# Substitutions in a minibinder against a Parabacteroides Orf172 domain protein

An arginine stands at the edge of a hydrophobic, largely helical patch on the target, the bacteriophage T5 Orf172 DNA-binding domain-containing protein from Parabacteroides. The structures here are computed, and every outcome is inferred from them rather than measured.

Target sequence: MRNMDEENYGIVYALTNPAMPGLVKIGMTSKLEIDQRKNQLYFGSSGVPLPFECVYACKVKDFEKTEKALHIAFAPHRINPNREFFKMEVERVIAILELLGPNNAIKEVEEDLEAGISDQERSARESMKKRAPFSFERMMIPVGAKLNYRDDDSIEIEVAEKNKVIYNGETMSLTAVTRLFKPYVVHPTPYWTYEGNKLSDLWEISLGECCSEE

Starting 64-residue binder: QSPLARRLRRLIERFGDHMSDSELPPLESLLYFLEYADYTPEQEERFYEKLDRIEARFDRRRRQ

A model of the two together, with the target as the first chain:
Amino acid sequence: MRNMDEENYGIVYALTNPAMPGLVKIGMTSKLEIDQRKNQLYFGSSGVPLPFECVYACKVKDFEKTEKALHIAFAPHRINPNREFFKMEVERVIAILELLGPNNAIKEVEEDLEAGISDQERSARESMKKRAPFSFERMMIPVGAKLNYRDDDSIEIEVAEKNKVIYNGETMSLTAVTRLFKPYVVHPTPYWTYEGNKLSDLWEISLGECCSEE
Amino acid sequence: QSPLARRLRRLIERFGDHMSDSELPPLESLLYFLEYADYTPEQEERFYEKLDRIEARFDRRRRQ
Repeated sequence: MRNMDEENYGIVYALTNPAMPGLVKIGMTSKLEIDQRKNQLYFGSSGVPLPFECVYACKVKDFEKTEKALHIAFAPHRINPNREFFKMEVERVIAILELLGPNNAIKEVEEDLEAGISDQERSARESMKKRAPFSFERMMIPVGAKLNYRDDDSIEIEVAEKNKVIYNGETMSLTAVTRLFKPYVVHPTPYWTYEGNKLSDLWEISLGECCSEE
Repeated sequence: QSPLARRLRRLIERFGDHMSDSELPPLESLLYFLEYADYTPEQEERFYEKLDRIEARFDRRRRQ
């Protein structure tokens, strides 16, 4: 039943950790064997105080050549030549992975990564992430980008600065514009999309969180 | 140099002055990757579609 296409397919994935901001682990596997305790990502790496999270995972054909190309592209950011850790913005990796394929292995990778970690460890990881200030820049959303309202795609706003948008010629916060349509909203990011992706999902990616909530 | 890499380089040359510090570095990383990668026909189509969207976005921005 197996053929060359099965042997040539792999999952390319990017991991982040809020305890190590600015670091990305890039991995490639032909099997889904990335349980972070079994693979010594968390448990076996002394001094890693929080479990890793997957921010993107896609299935690719000819994954060995893809892995080689990624390592060449990011070589200036590689911290230790014997390890697959890179000091760079995760957005550099996501920009490439989004073009290689859809985020179609994220749930499988998340399930494997989360195996064997406790609710307390997950909660600690989330607490570390909540300290990051909101910005469109962290989500790799440029000034001038168009955002669409989730419940009515015809409603469009434009990113103005780090944390502001333009609607009807007026500059305002994302919360303020969202309240024109949902008066009591506290968290505006689930209500807006950028290129078909919810801002809440993109924000989780920027914090190193997997895009599993959908 | 692949046609995708040439097109992306041209995009950066045309619109680089309109790109922020968060917009340009990911495109530069993509350009380096495209120099070394082979693509399936499906991936090539994704690359062109994404490049079309990027170009349209910055084309609108430059006209303003």

The binder's second helix lays Phe33 against target Ala69, Leu70, Ile96 and Leu100, while its Pro25 and Ser29 hydrogen-bond to that arginine, Arg92. Its third helix covers target Glu98 to Pro102. Each design is made from, and compared with, the best so far, called the template.

## p.Arg46Phe and p.Arg61Leu

With p.Arg46Phe and p.Arg61Leu, the design ranks worse and cannot be placed reliably. Binder Arg46 donates a hydrogen bond to the backbone of target Glu98, which phenylalanine cannot do. That is the likelier cause, since binder Arg61 has no persistent contact here.

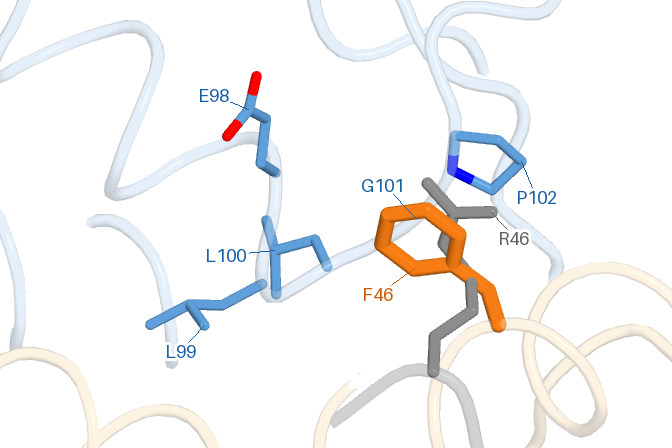
Close-up of p.Arg46Phe beside target Glu98 to Pro102, with the old side chain gray, the new one orange and target residues blue. Only one of the repeated predictions is pictured each time, with dashes for its possible hydrogen bonds; the text goes by what most predictions agree on, which may be fewer bonds.

## p.Tyr36Val

The predicted effect of p.Tyr36Val is strongly positive, and this design becomes the template. Both side chains rest on target Ala69 and Ile72, so their partners do not explain the gain. Perhaps the compact valine lets the helices sit together more comfortably.

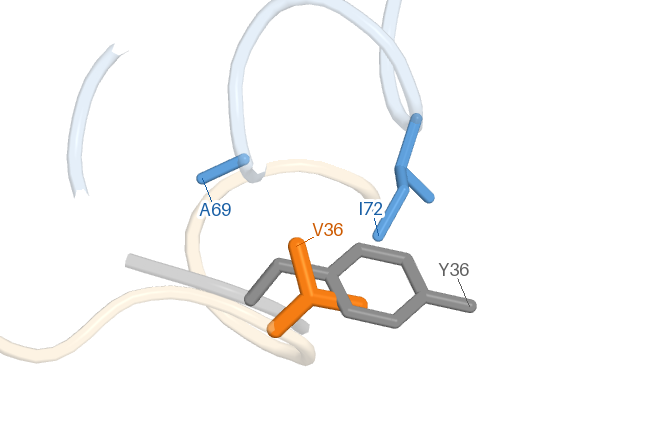
The p.Tyr36Val substitution beside target Ala69 and Ile72.

## p.Pro26Val

Introducing p.Pro26Val is predicted to impair binding. In the template, the proline touches target Glu91 and Arg92; valine keeps only Arg92, and binder Pro25 loses its backbone hydrogen bond to that arginine. Proline's constrained ring may set the local geometry.

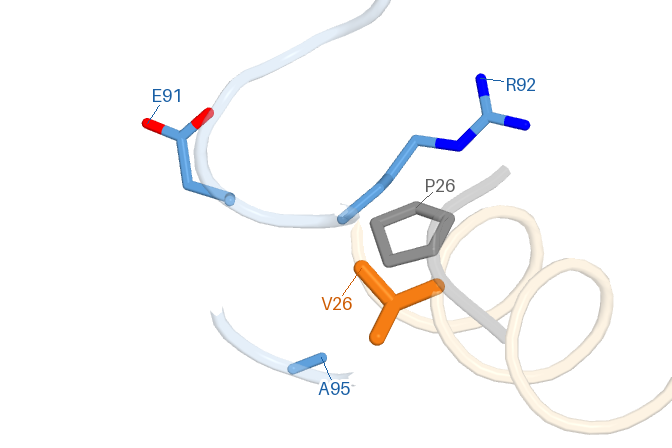
The p.Pro26Val substitution with target Glu91, Arg92 and Ala95.

## p.Pro26Leu and p.Leu51Ala

Together, p.Pro26Leu and p.Leu51Ala rank far worse. Leucine 26 touches target Arg92 but not Glu91, and the arginine loses both its hydrogen bond to binder Pro25 and its packing against binder Ser29. Binder position 51 makes no lasting target contact, though shortening it might loosen the fold.

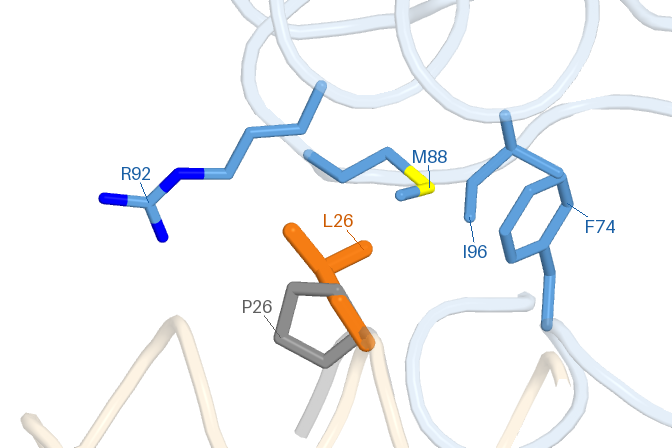
Here p.Pro26Leu appears with target Phe74, Met88, Arg92 and Ile96, the old binder superposed on the new pose.

## p.Ser20Phe and p.Gln43Glu

The pair p.Ser20Phe and p.Gln43Glu is predicted to be very harmful, leaving the docking uncertain. Binder Gln43 lies against target Leu99 and Leu100 and hydrogen-bonds to the latter's backbone. Glutamate lacks the amide donor and brings charge beside the leucines, a plausible cause, although changing binder Ser20, outside the interface, may contribute.

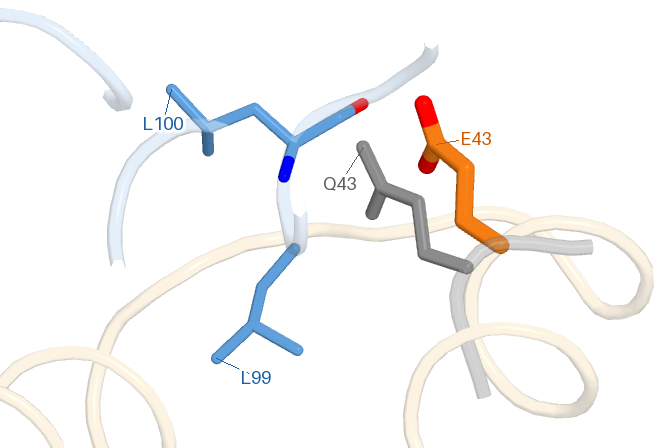
The p.Gln43Glu substitution beside target Leu99 and Leu100.

## p.Arg46Met and p.Gln64Ala

Combining p.Arg46Met with p.Gln64Ala has a strongly negative predicted effect, and no dependable pose emerges. The template's Arg46 hydrogen-bonds to the backbone of target Glu98 and Gly101; methionine offers length but no donor. Binder Gln64 has no stable contact to lose.

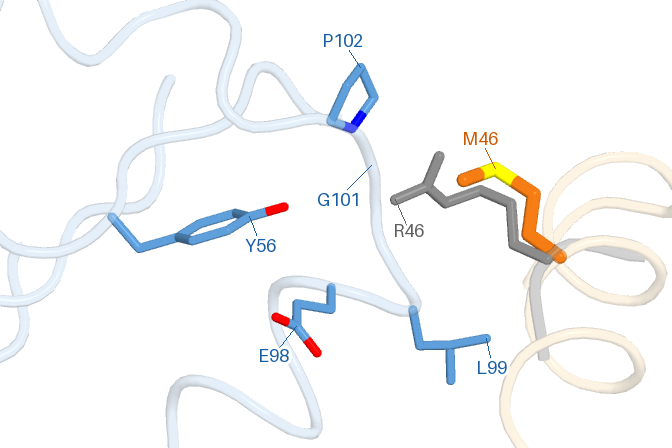
Overlaid on the earlier pose, p.Arg46Met is shown with target Glu98, Leu99, Gly101 and Pro102.

## p.Pro26Thr and p.Phe47Leu

The design carrying p.Pro26Thr and p.Phe47Leu ranks far worse, with no convincing placement. It replaces both the proline against target Glu91 and Arg92 and the aromatic ring against target Leu99, so either change could be responsible.

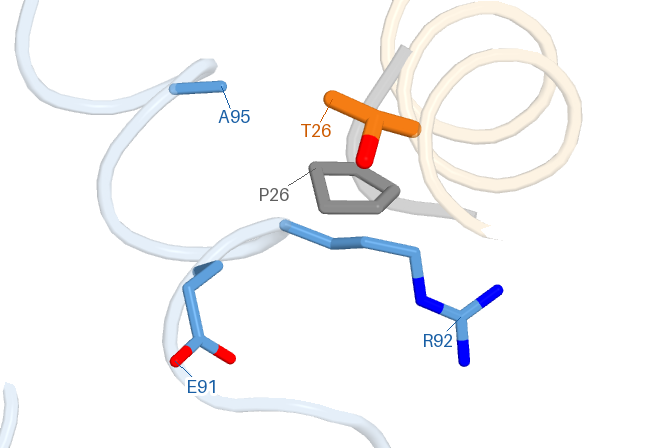
The p.Pro26Thr substitution with target Glu91, Arg92 and Ala95.

## p.Val36Lys and p.Arg61Gln

Pairing p.Val36Lys with p.Arg61Gln is predicted to be severely damaging, and the complex is poorly defined. Lysine probably suits the nonpolar surface of target Ala69 and Ile72 less well than valine does. Binder Arg61 has no regular partner in this template.

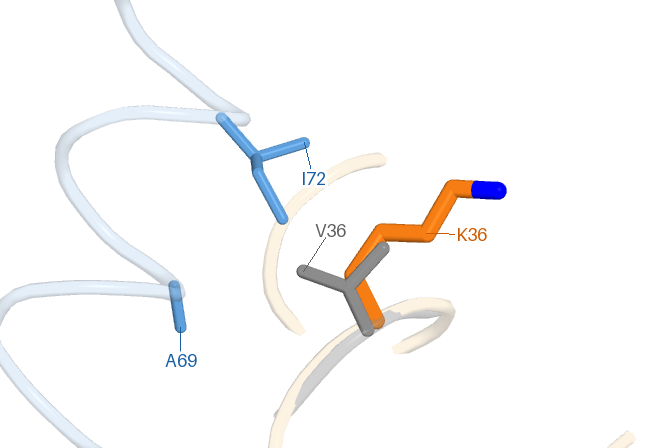
Overlaid on the earlier pose, p.Val36Lys appears beside target Ala69 and Ile72.

## p.Ser22Leu and p.Phe33Lys

Substitutions p.Ser22Leu and p.Phe33Lys are predicted to impair binding greatly, with no trustworthy pose. Binder Ser22 has no consistent contact, whereas Phe33 nestles among target Ala69, Leu70, Ala73, Ile96, Leu99 and Leu100. Burying a charge there is likely to be costly.

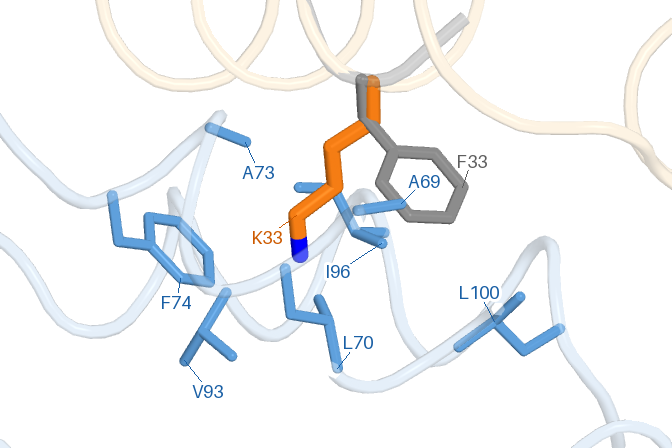
On the earlier pose, p.Phe33Lys is superposed among target Ala69, Leu70, Phe74, Ile96 and Leu100.

## p.Phe33Ile, p.Arg53Glu and p.Gln64Glu

With p.Phe33Ile, p.Arg53Glu and p.Gln64Glu, the design ranks far worse and its placement is unresolved. Isoleucine is hydrophobic but may be too short to fill the ring's hollow. Binder positions 53 and 64 lack stable target contacts in the template, but their added negative charge cannot be dismissed.

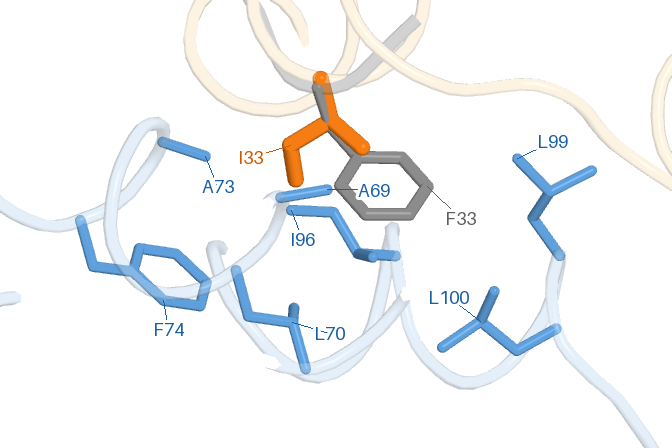
Overlaid on the earlier pose, p.Phe33Ile is shown among target Ala69, Leu70, Ile96, Leu99 and Leu100.

## p.Pro25Ala, p.Ser29Glu and p.Glu49Ala

The combination of p.Pro25Ala, p.Ser29Glu and p.Glu49Ala is predicted to be advantageous and becomes the template. Where serine hydrogen-bonds to target Arg92, binder Glu29 forms a salt bridge, also hydrogen-bonding to target His77 and leaning on Phe74. This plausibly outweighs the lost backbone bond at binder position 25, where alanine only grazes Arg92, though no substitution is tested alone. Binder position 49 stays out of the interface.

The pose also shifts. Binder Asp38 meets target Lys65 but approaches the like-charged Asp62, and binder Ser22 reaches target Lys198. Binder Pro26, Leu30 and Phe33 ease away from target Glu91, Ile96 and Ala73, respectively.

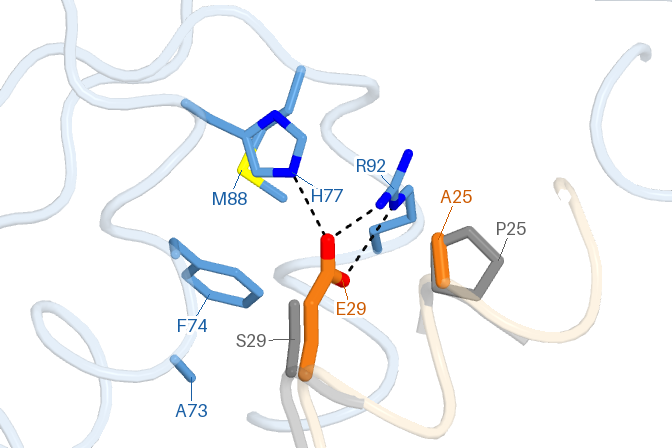
Both p.Ser29Glu and p.Pro25Ala appear with target Phe74, His77 and Arg92, the old binder superposed on the new pose.

## p.Pro26Leu

Alone, p.Pro26Leu is predicted to be very harmful, and no reliable pose remains. The proline only brushes target Arg92 in this template, so its value may lie in shaping the backbone.

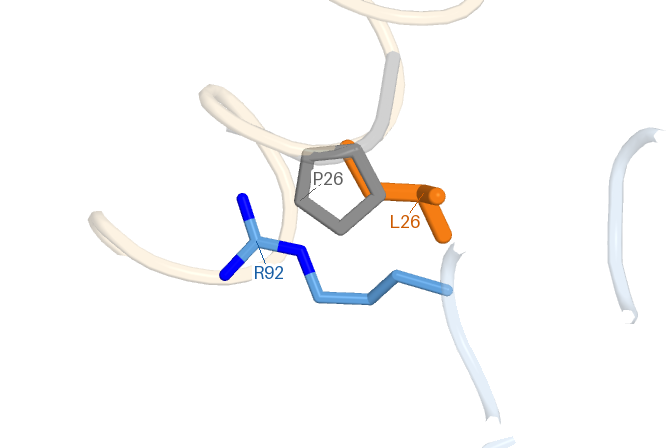
Overlaid on the earlier pose, p.Pro26Leu is shown beside target Arg92.

## p.Tyr39Leu and p.Arg53Glu

The design with p.Tyr39Leu and p.Arg53Glu ranks better and takes over as the template. Binder Leu39 just reaches target Leu100, where tyrosine has no lasting contact. Binder position 53 remains unengaged, and Ser22 leaves target Lys198. These small differences do not clearly account for the gain.

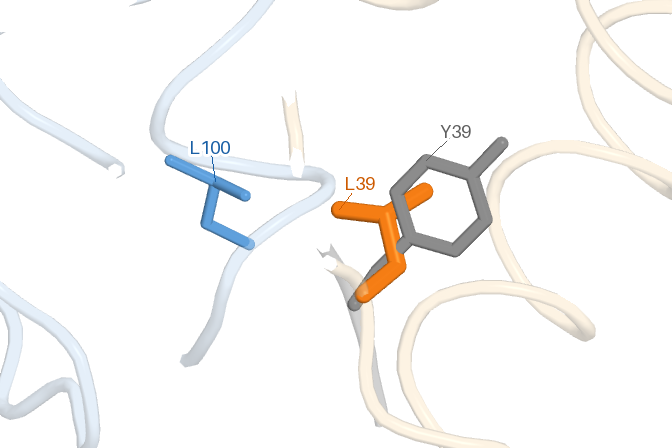
The p.Tyr39Leu substitution beside target Leu100.

## p.Pro26Leu

On this template, p.Pro26Leu has a strongly negative predicted effect. Leucine touches target Arg92 as proline does, but the binder moves. Its Glu29 trades packing against target Phe74 for Arg92, and its Arg46 swaps a backbone hydrogen bond from target Leu99 to Glu98. Binder Asp38 draws away from target Asp62, apparently without compensating.

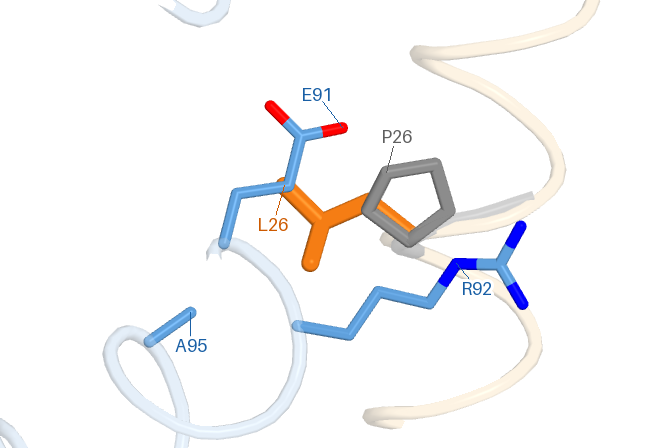
Here p.Pro26Leu appears with target Glu91, Arg92 and Ala95, the old binder superposed on the new pose.

## p.Leu30Val, p.Ala37Glu and p.Arg46Tyr

Together, p.Leu30Val, p.Ala37Glu and p.Arg46Tyr are predicted to be highly damaging, leaving the pose in doubt. Binder Leu30 and Ala37 only skim target Ile96 and Ala69, respectively, whereas Arg46 hydrogen-bonds to the backbone of target Leu99 and Leu100. Tyrosine probably cannot reproduce those bonds, although the other substitutions may share the blame.

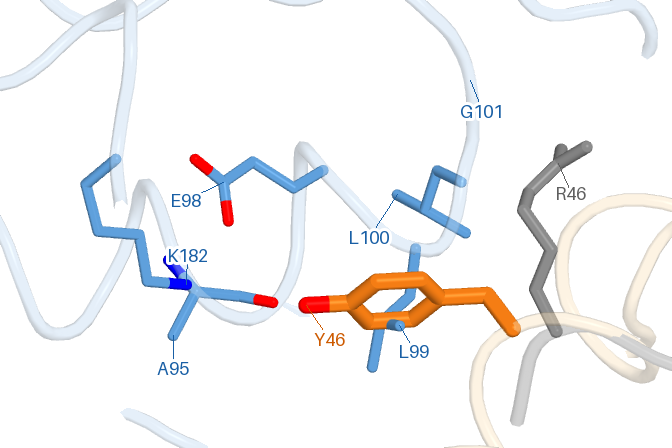
Overlaid on the earlier pose, p.Arg46Tyr is shown with target Glu98, Leu99, Leu100 and Gly101.

## The final design and what the target favors

The best design carries p.Pro25Ala, p.Ser29Glu, p.Tyr36Val, p.Tyr39Leu, p.Glu49Ala and p.Arg53Glu. It ranks far better than the start, and its interface is predicted with confidence.

Final sequence: QSPLARRLRRLIERFGDHMSDSELAPLEELLYFLEVADLTPEQEERFYAKLDEIEARFDRRRRQ

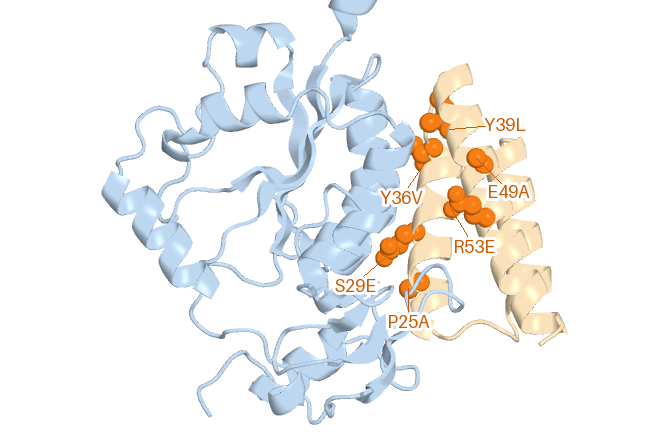
The final complex, with the target pale blue, the binder pale orange and side chains that differ from the start as orange spheres.

The predictions favor a hydrophobic center: phenylalanine at binder position 33 among target Ala69, Leu70, Ile96 and Leu100, and another at 47 against target Leu99 and Leu100. At binder position 36, facing target Ala69 and Ile72, they prefer compact valine, the only gain traced to a single substitution.

Around that center, they favor binder Glu29 pairing with target Arg92 and His77, proline at binder position 26, and donors such as binder Gln43 and Arg46 for the target backbone around Leu100. In the final model, binder Arg57, Arg60 and Arg61 also form salt bridges with target Asp151, Asp152 and Asp153, respectively, though their contribution is not isolated.

The clearest change to avoid is replacing binder Pro26. On the evidence of combined substitutions, the predictions also disfavor lysine at binder positions 33 or 36, smaller aliphatic residues at 33 or 47, glutamate at 43, and losing the arginine at 46.